# Fitting a minibinder to a Saprospiraceae iron-sulfur protein

The surface covered in this design run includes a short acidic helix and a neighbouring loop rich in hydrophobic and aromatic side chains. It belongs to a 2Fe-2S iron-sulfur cluster binding domain-containing protein from a Saprospiraceae bacterium.

The target sequence: MIQINIHSDSDVKSLEIPNDIGINLMELLKAEAYETIEGTCGGMALCATCHVKVTDSIPSLSEPSNDELDMLETLPFIYYESRLACQIKLNEDIQQLNIEIIKN

The starting binder, 81 residues long: PSKLARRYVRRFLKTLSKEKREEMRRIIERFVNGELSKEEAVELAEKLIKHEPEAEAFVEMLERHLTREMARLIIRVIEEL

Here is the predicted structure of the unmutated complex.
Amino acid sequence: MIQINIHSDSDVKSLEIPNDIGINLMELLKAEAYETIEGTCGGMALCATCHVKVTDSIPSLSEPSNDELDMLETLPFIYYESRLACQIKLNEDIQQLNIEIIKN
Amino acid sequence: PSKLARRYVRRFLKTLSKEKREEMRRIIERFVNGELSKEEAVELAEKLIKHEPEAEAFVEMLERHLTREMARLIIRVIEEL
Repeated sequence: MIQINIHSDSDVKSLEIPNDIGINLMELLKAEAYETIEGTCGGMALCATCHVKVTDSIPSLSEPSNDELDMLETLPFIYYESRLACQIKLNEDIQQLNIEIIKN
Repeated sequence: PSKLARRYVRRFLKTLSKEKREEMRRIIERFVNGELSKEEAVELAEKLIKHEPEAEAFVEMLERHLTREMARLIIRVIEEL
């Protein structure tokens, strides 16, 4: 089971999800109806519509690829903790994620 | 620091004037040298950049992540610019 804490505005939603479903964080956030997460490129890191902050993780996530970094740099504003949610696979190595939804 | 750390720091520091980058370097060097606490360094950095675009995010990064290693990264980036 993966523990995921999602912060949006002043709200916090805590989820436990199985680690063997094979979804990424963008797919989870869309299923949880976070409207700012569109993922228009289908998770190919060709757009930045799944931009989130990863404020903590256990264990530390793999570093972003250069494609992800290049796409993040097209945004008008990024954070130290910025990631594309589609690039974060929810697999058996992850125990906990703390996510912040970015508002426009 | 992550691969994003260097890109993020460089992106922000490029928006500053050369004079502000040099002053930022001096503040960060004083933190590395032990002349300033983390809190003091962050306060001085905030005053320096408070009117710059994205300043709040950069200050938050310093508050959360300023270590000696991050400080050395910032100094190296400033020297490259």

All structures here were predicted, and the binding outcomes were computed from them rather than measured. A script chose mutations in the binder, and each variant was built on the running best and compared with it. At first that was the starting design, which could not be placed on the target with confidence.

## Leu4Val, Tyr8Ala and Glu54Leu

After Leu4Val, Tyr8Ala and Glu54Leu, predicted affinity was lower. These mutations shrank two side chains on the binder's first helix and removed a charge from a loop. Neither parent nor variant had a reliable pose, so contacts could not explain the drop. The starting design stayed.

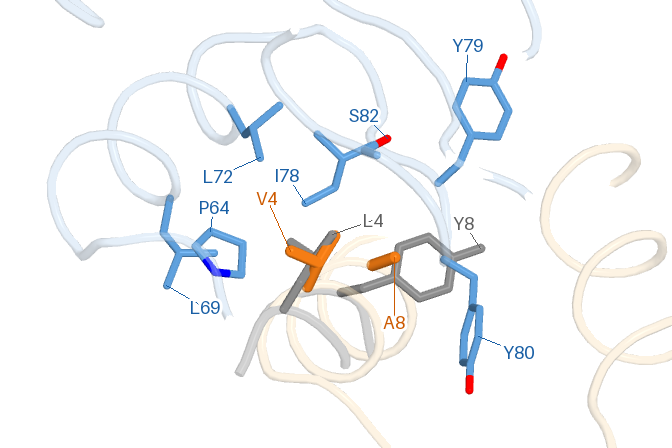
Leu4Val and Tyr8Ala near target Leu69, Ile78 and Tyr80, with old side chains in gray, new ones in orange and target residues in blue. The close-ups each come from a single predicted structure, whose polar contacts are dashed; the text follows the consensus of the predictions, so the two can differ.

## Pro1Met and His65Ile

Pro1Met and His65Ile yielded a binder predicted to be about equivalent to the running best. Hydrophobic side chains at the N-terminus and on the fourth helix left the binding mode just as uncertain, and neither was kept.

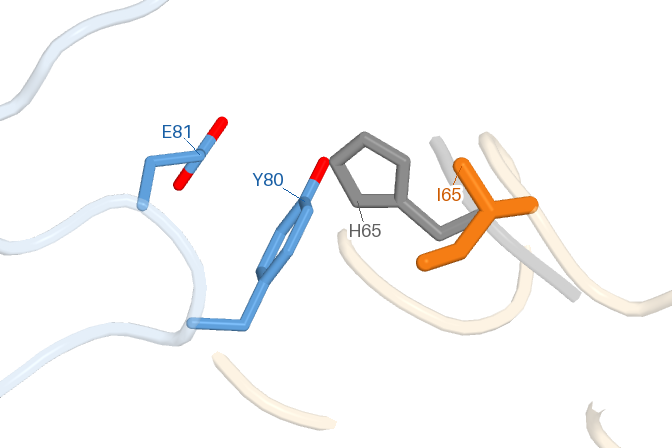
His65Ile beside target Tyr80 and Glu81.

## Leu4Gln and Arg7Met

With Leu4Gln and Arg7Met applied, predicted binding was greatly enhanced, and a defined pose emerged on the first helix. Binder Gln4 lay against target Pro64 and Leu69 and hydrogen-bonded to the backbone of Tyr80 and Ser82, which leucine's side chain cannot do. Binder Met7 rested on target Glu73 and Ile78. The pair formed the new running best.

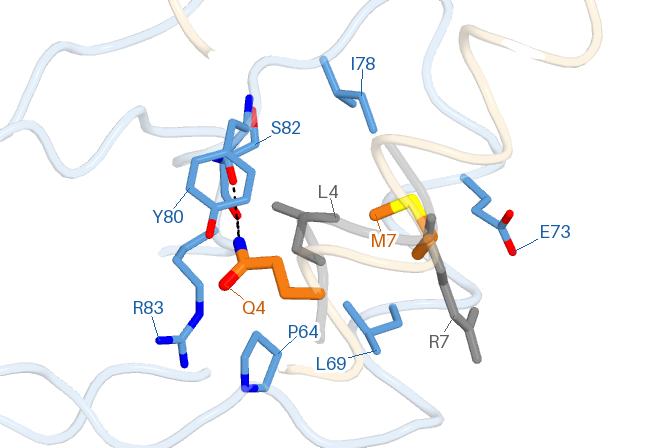
Leu4Gln and Arg7Met among target Pro64, Leu69, Glu73, Ile78, Tyr80 and Ser82.

## Val32Leu

The Val32Leu variant was predicted to bind about as tightly as the running best. Neither side chain at this second-helix position made steady contact with the target, which probably explains the indifference. Valine stayed.

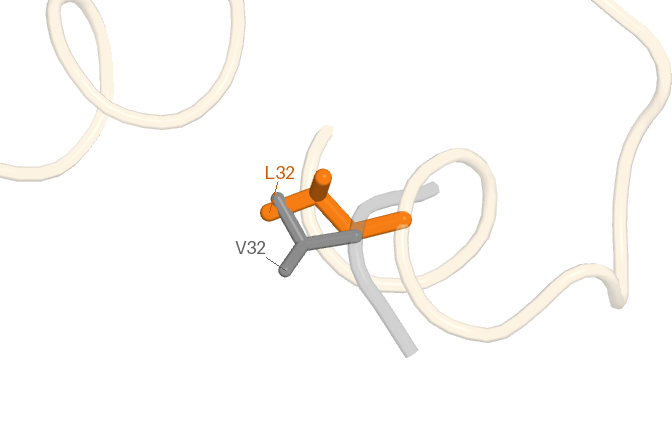
Val32Leu, with no target residue near enough to draw.

## Met7Arg

After Met7Arg, modelled affinity was higher. Methionine had only packed against the target, whereas arginine formed salt bridges with target Asp70 and Glu73, hydrogen-bonded to Asn66 and leaned on Leu69. A positive charge evidently suited the acidic helix. Binder Glu54 also gained a hydrogen bond to the target's Ile78 backbone, though Gln4 and Arg11 lost some backbone bonds.

This new running best differed from the start only by Leu4Gln, showing that glutamine was enough for the large predicted gain.

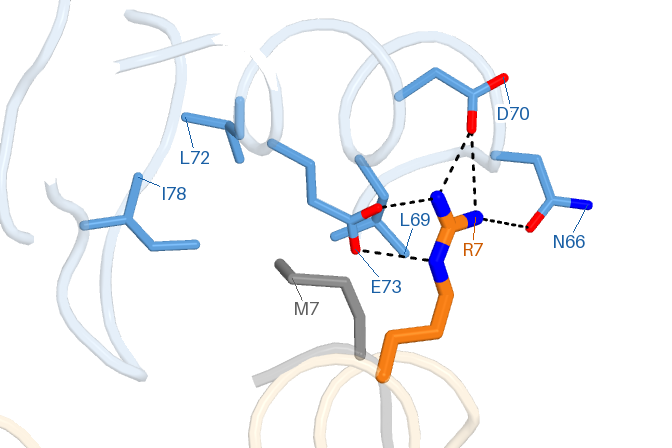
Met7Arg facing target Asn66, Leu69, Asp70 and Glu73.

## Ala57Tyr

Ala57Tyr yielded a looser binder in the prediction. Alanine, on the fourth helix, sat against target Tyr79. Tyrosine reached Phe77 as well, but binder Glu54 lost its hydrogen bond to the Ile78 backbone. The ring may have crowded the target loop, and it was not kept.

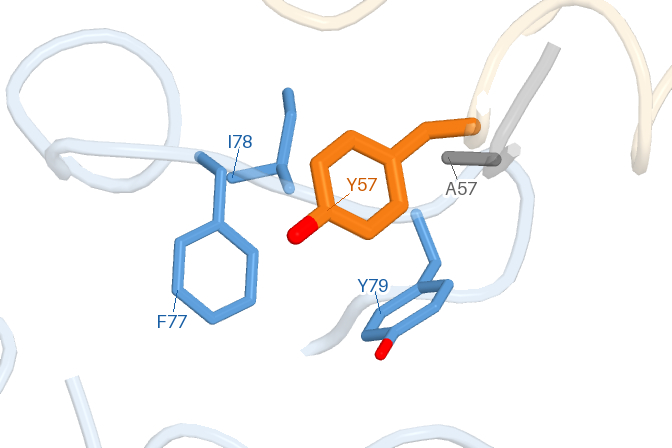
Ala57Tyr beside target Phe77, Ile78 and Tyr79.

## Gln4Met, Met61Tyr and Arg64Ala

With Gln4Met, Met61Tyr and Arg64Ala applied, predicted binding was sharply reduced. Binder Met4 still packed on the target but lacked glutamine's hydrogen bond to the Tyr80 backbone. On the fourth helix, Tyr61 touched target Tyr80 as methionine had, while Ala64 gave up a salt bridge with target Glu81 and a bond to the Thr55 backbone. Losing Gln4 was a plausible cause, though not an isolated one. All three were discarded.

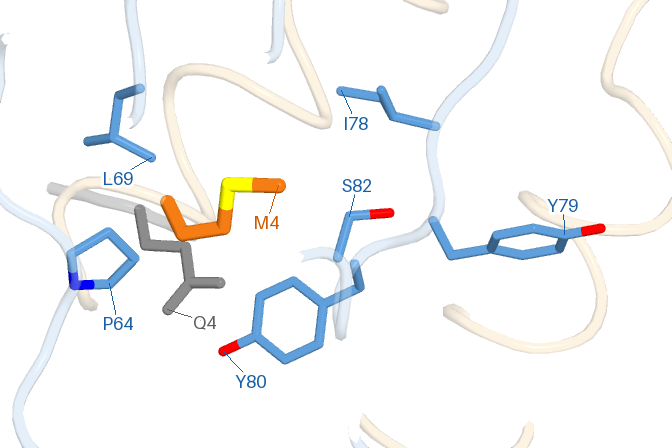
Gln4Met near target Pro64, Leu69, Tyr80 and Ser82.

## Ser2Gly, Met61Phe and Arg64His

The variant with Ser2Gly, Met61Phe and Arg64His was predicted to bind more tightly than the running best. Binder Gly2 lost serine's hydrogen bond to target Glu63, and His64 only grazed target Glu81, so the old polar contacts were apparently dispensable. Binder Phe61 took over methionine's place against target Tyr80, and Gln4 shifted its packing from Leu69 to Tyr80. Aromatic packing may have helped, but no single mutation could be credited. All three were carried forward.

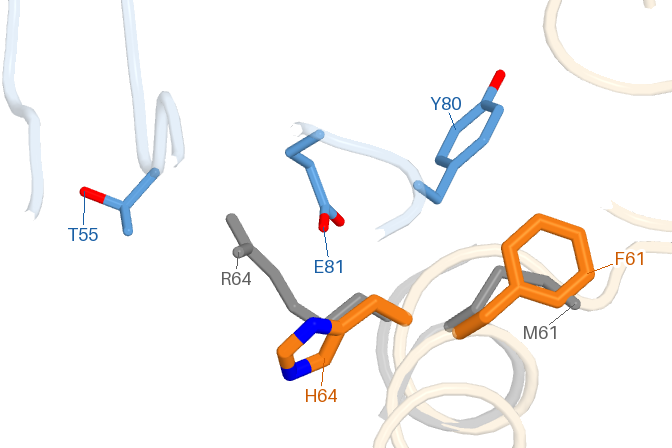
Arg64His and Met61Phe near target Thr55, Tyr80 and Glu81.

## Tyr8Phe and Phe61Trp

After Tyr8Phe and Phe61Trp, computed affinity was lower. Binder Tyr8 had spanned target Ile78, Tyr79 and Tyr80, and without its hydroxyl it no longer touched Ile78. Trp61 remained on target Tyr80. Either the lost contact or the bulkier ring could have been responsible, and neither mutation was retained.

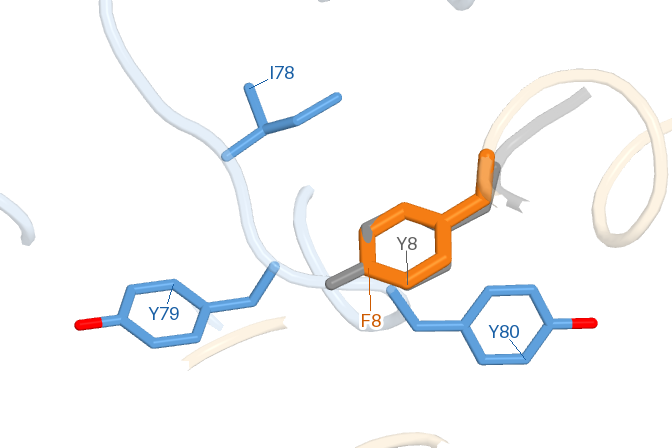
Tyr8Phe against target Ile78, Tyr79 and Tyr80.

## Glu54Asp, Ala57Val and Glu60Ile

Glu54Asp, Ala57Val and Glu60Ile yielded a much looser predicted binder. The shorter Asp54 scarcely reached target Phe77 and lost the bond to the Ile78 backbone. Binder Val57 stayed on target Tyr79. Ile60 gave up glutamate's salt bridge with target Lys53, along with its unfavorable closeness to Glu81. The lost polar contacts probably mattered, and the running best stood.

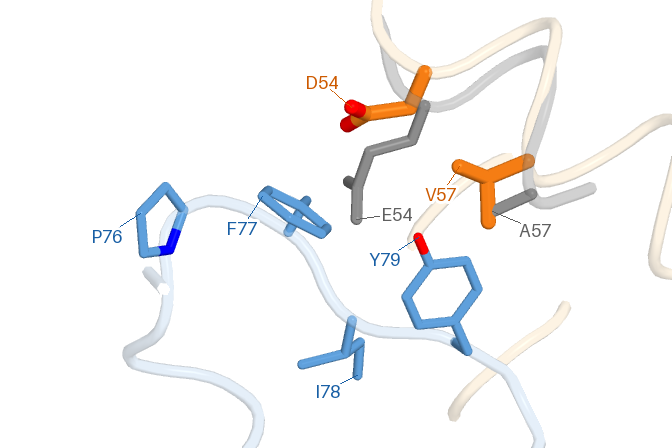
Ala57Val and Glu54Asp along target Phe77, Ile78 and Tyr79.

## Arg7Gln and Arg11Tyr

With Arg7Gln and Arg11Tyr applied, modelled binding fell steeply. Binder Gln7 hydrogen-bonded to the target's Leu69 backbone but could not replace the salt bridges with Asp70 and Glu73. One helical turn along, Arg11 had been donating hydrogen bonds to the backbone of target Glu73 and Leu75, whereas tyrosine only packed on Phe77 and Ile78. Binder Glu54 also let go of the target loop. Stripping positive charge from this acidic region likely hurt, and both arginines stayed.

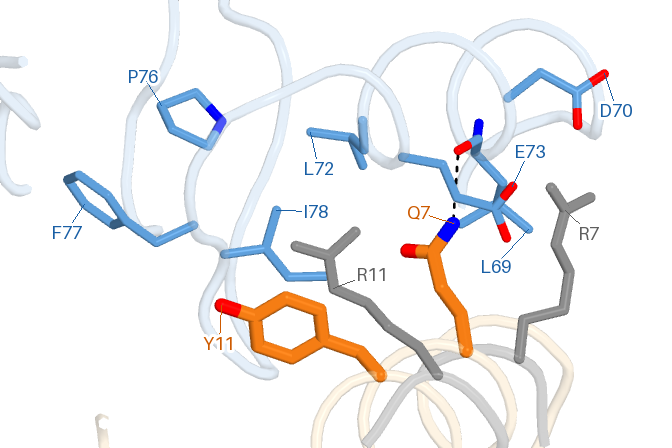
Arg7Gln and Arg11Tyr near target Leu69, Asp70, Glu73, Phe77 and Ile78.

## Gln4Arg

The Gln4Arg variant was expected to bind about as tightly as the running best. Arginine preserved the packing on target Pro64 and Tyr80 and the bond to the Tyr80 backbone. It added contact with Glu81 and a bond to the Ser82 backbone, but came close to the target's positive Arg83, which may have cancelled any benefit. Glutamine was retained.

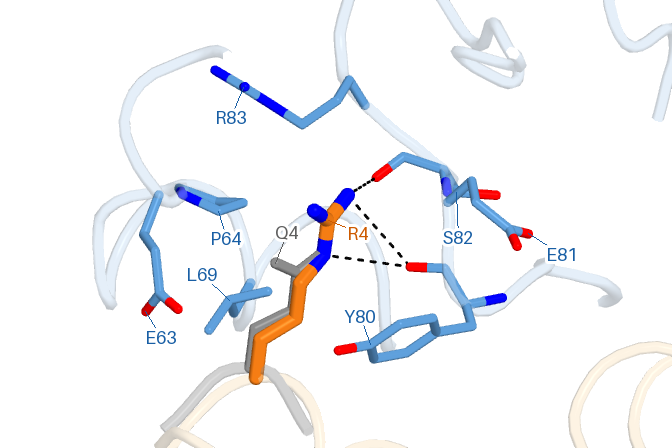
Gln4Arg among target Pro64, Tyr80, Glu81, Ser82 and Arg83.

## Ala57Leu

After Ala57Leu, predicted affinity dropped. Like tyrosine before it, leucine touched target Phe77 as well as Tyr79, while binder Glu54 lost its bond to the Ile78 backbone and, this time, its Phe77 packing. The repeat suggested that bulk here displaces Glu54. Alanine stayed.

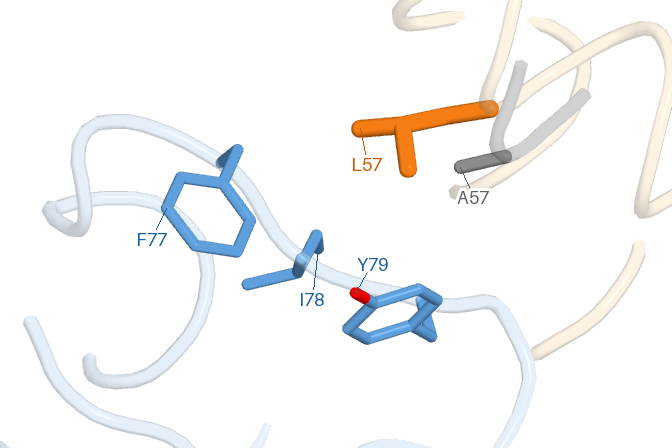
Ala57Leu beside target Phe77, Ile78 and Tyr79.

## Arg7Tyr and Glu60Lys

Arg7Tyr and Glu60Lys yielded a binder modelled as looser. Tyr7 kept only the packing on target Leu69, losing the polar contacts with Asn66, Asp70 and Glu73. Binder Lys60, now carrying the same charge as target Lys53, found no steady partner. New hydrogen bonds from binder Lys3 apparently did not make up for the missing salt bridges, and the pair was dropped.

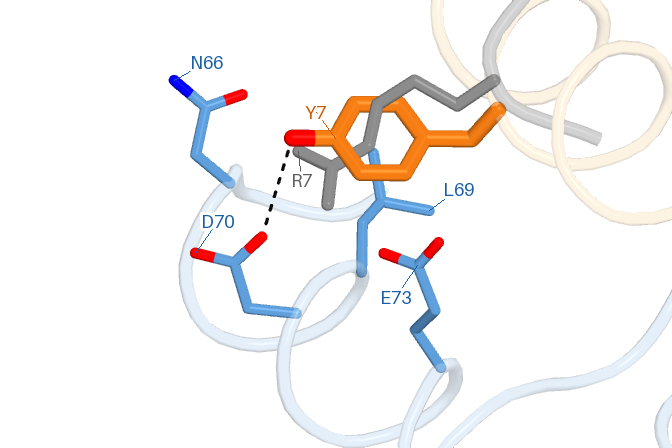
Arg7Tyr facing target Asn66, Leu69, Asp70 and Glu73.

## Lys3Trp and Ala5Val

With Lys3Trp and Ala5Val applied, predicted binding was greatly reduced, and the pose became uncertain. Binder Lys3 had rested on target Leu69, and Ala5 on Tyr80. Larger side chains on either side of Gln4 might not have fitted, but without a dependable structure that remained a guess. Neither was kept.

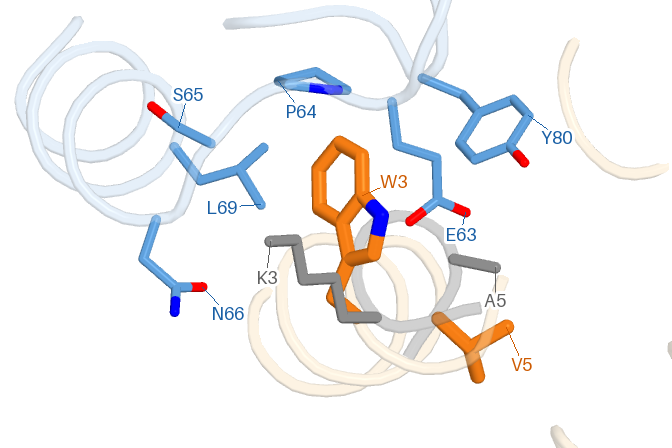
Lys3Trp and Ala5Val laid onto the earlier design's pose, near target Glu63, Pro64, Leu69 and Tyr80.

## Tyr8Lys and Glu60Asp

The Tyr8Lys and Glu60Asp variant was predicted to bind far less tightly than the running best, and could not be placed reliably. Lysine put a charge where the binder's ring had covered target Ile78, Tyr79 and Tyr80, while aspartate shortened the side chain that had reached target Lys53. Either could have contributed, and both were discarded.

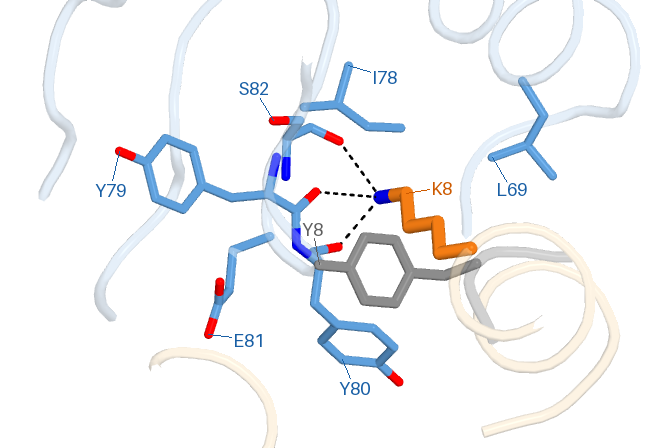
Tyr8Lys near target Ile78, Tyr79 and Tyr80.

## Arg11Phe, Ala57Met and Phe61Asp

After Arg11Phe, Ala57Met and Phe61Asp, computed affinity was far lower, with no trustworthy pose. Together they removed the binder's hydrogen-bond donor to target Glu73 and Leu75, added bulk beside target Tyr79, and swapped the ring on Tyr80 for an acid. The running best was unchanged.

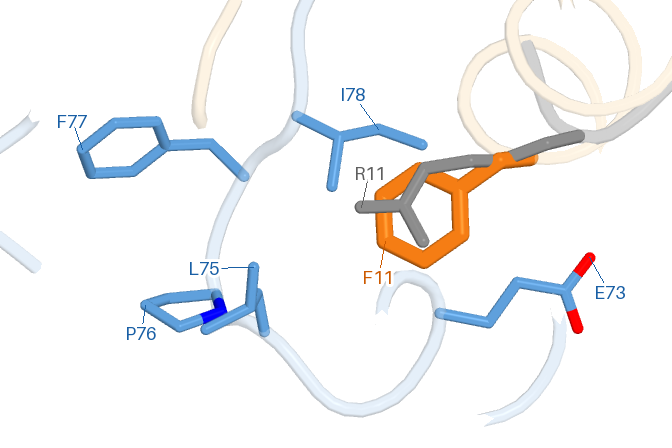
Arg11Phe near target Glu73, Leu75, Phe77 and Ile78.

## Arg11Phe

Arg11Phe alone yielded a looser predicted binder. The ring packed on target Glu73, Phe77 and Ile78 but could not make arginine's backbone hydrogen bonds. Binder Arg7 also lost its bond to target Asn66, and Glu54 its bond to Ile78. Extra packing seemed a poor exchange, so arginine stayed. The milder drop implied that Ala57Met, Phe61Asp or both had added to the previous variant's loss.

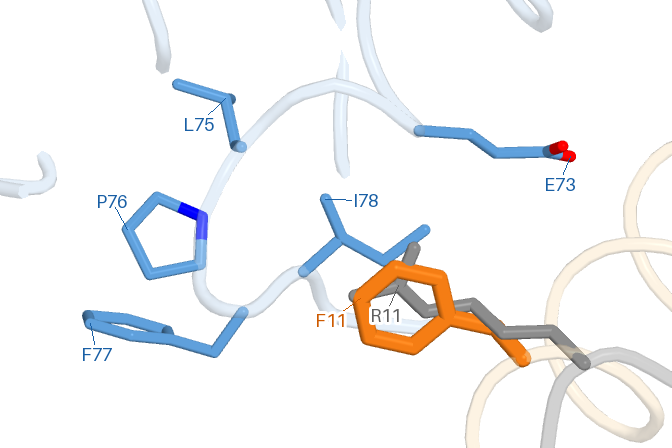
Arg11Phe against target Glu73, Leu75, Phe77 and Ile78.

## What this target wants from a binder

The best design overall carried Ser2Gly, Leu4Gln, Met61Phe and Arg64His. It had a confidently modelled interface and far stronger predicted binding than the start.

Its sequence: PGKQARRYVRRFLKTLSKEKREEMRRIIERFVNGELSKEEAVELAEKLIKHEPEAEAFVEFLEHHLTREMARLIIRVIEEL

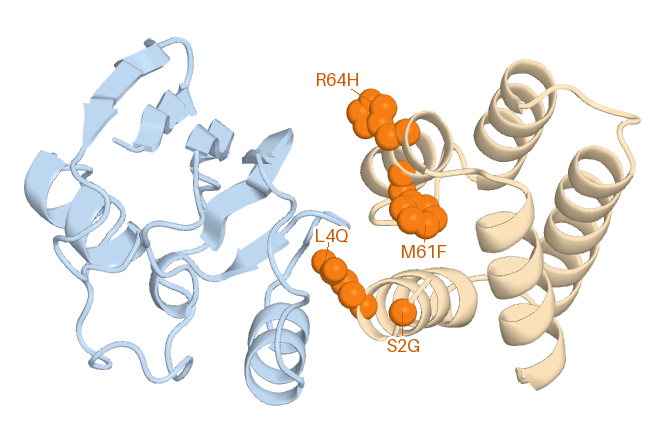
The final complex, with the target in pale blue, the binder in pale orange and side chains that differ from the start as orange spheres.

On the binder's first helix, the predictions favored a long hydrogen-bonding side chain at position 4, glutamine or arginine, to reach the target's Tyr80 backbone. They favored arginine at position 7 for target Asp70 and Glu73, and at position 11 for the backbone of Glu73 and Leu75. Between them, binder Tyr8 covered target Ile78, Tyr79 and Tyr80, though it was never changed alone.

Across the interface, the predictions favored a small alanine at binder position 57 against target Tyr79, apparently leaving room for Glu54 to bond to the Ile78 backbone. Binder Ala5, Phe61 and His65 gathered around target Tyr80, Lys3 rested on Leu69, and Glu60 paired with Lys53. Support for these residues and for Glu54 was less direct, since each was mutated only alongside others.

The predictions argued against bulk at binder position 57 and against trading the polar side chains at 4, 7 and 11 for hydrophobic ones. Even beside an aromatic target loop, they favored keeping backbone hydrogen bonds and matched charges over adding more packing.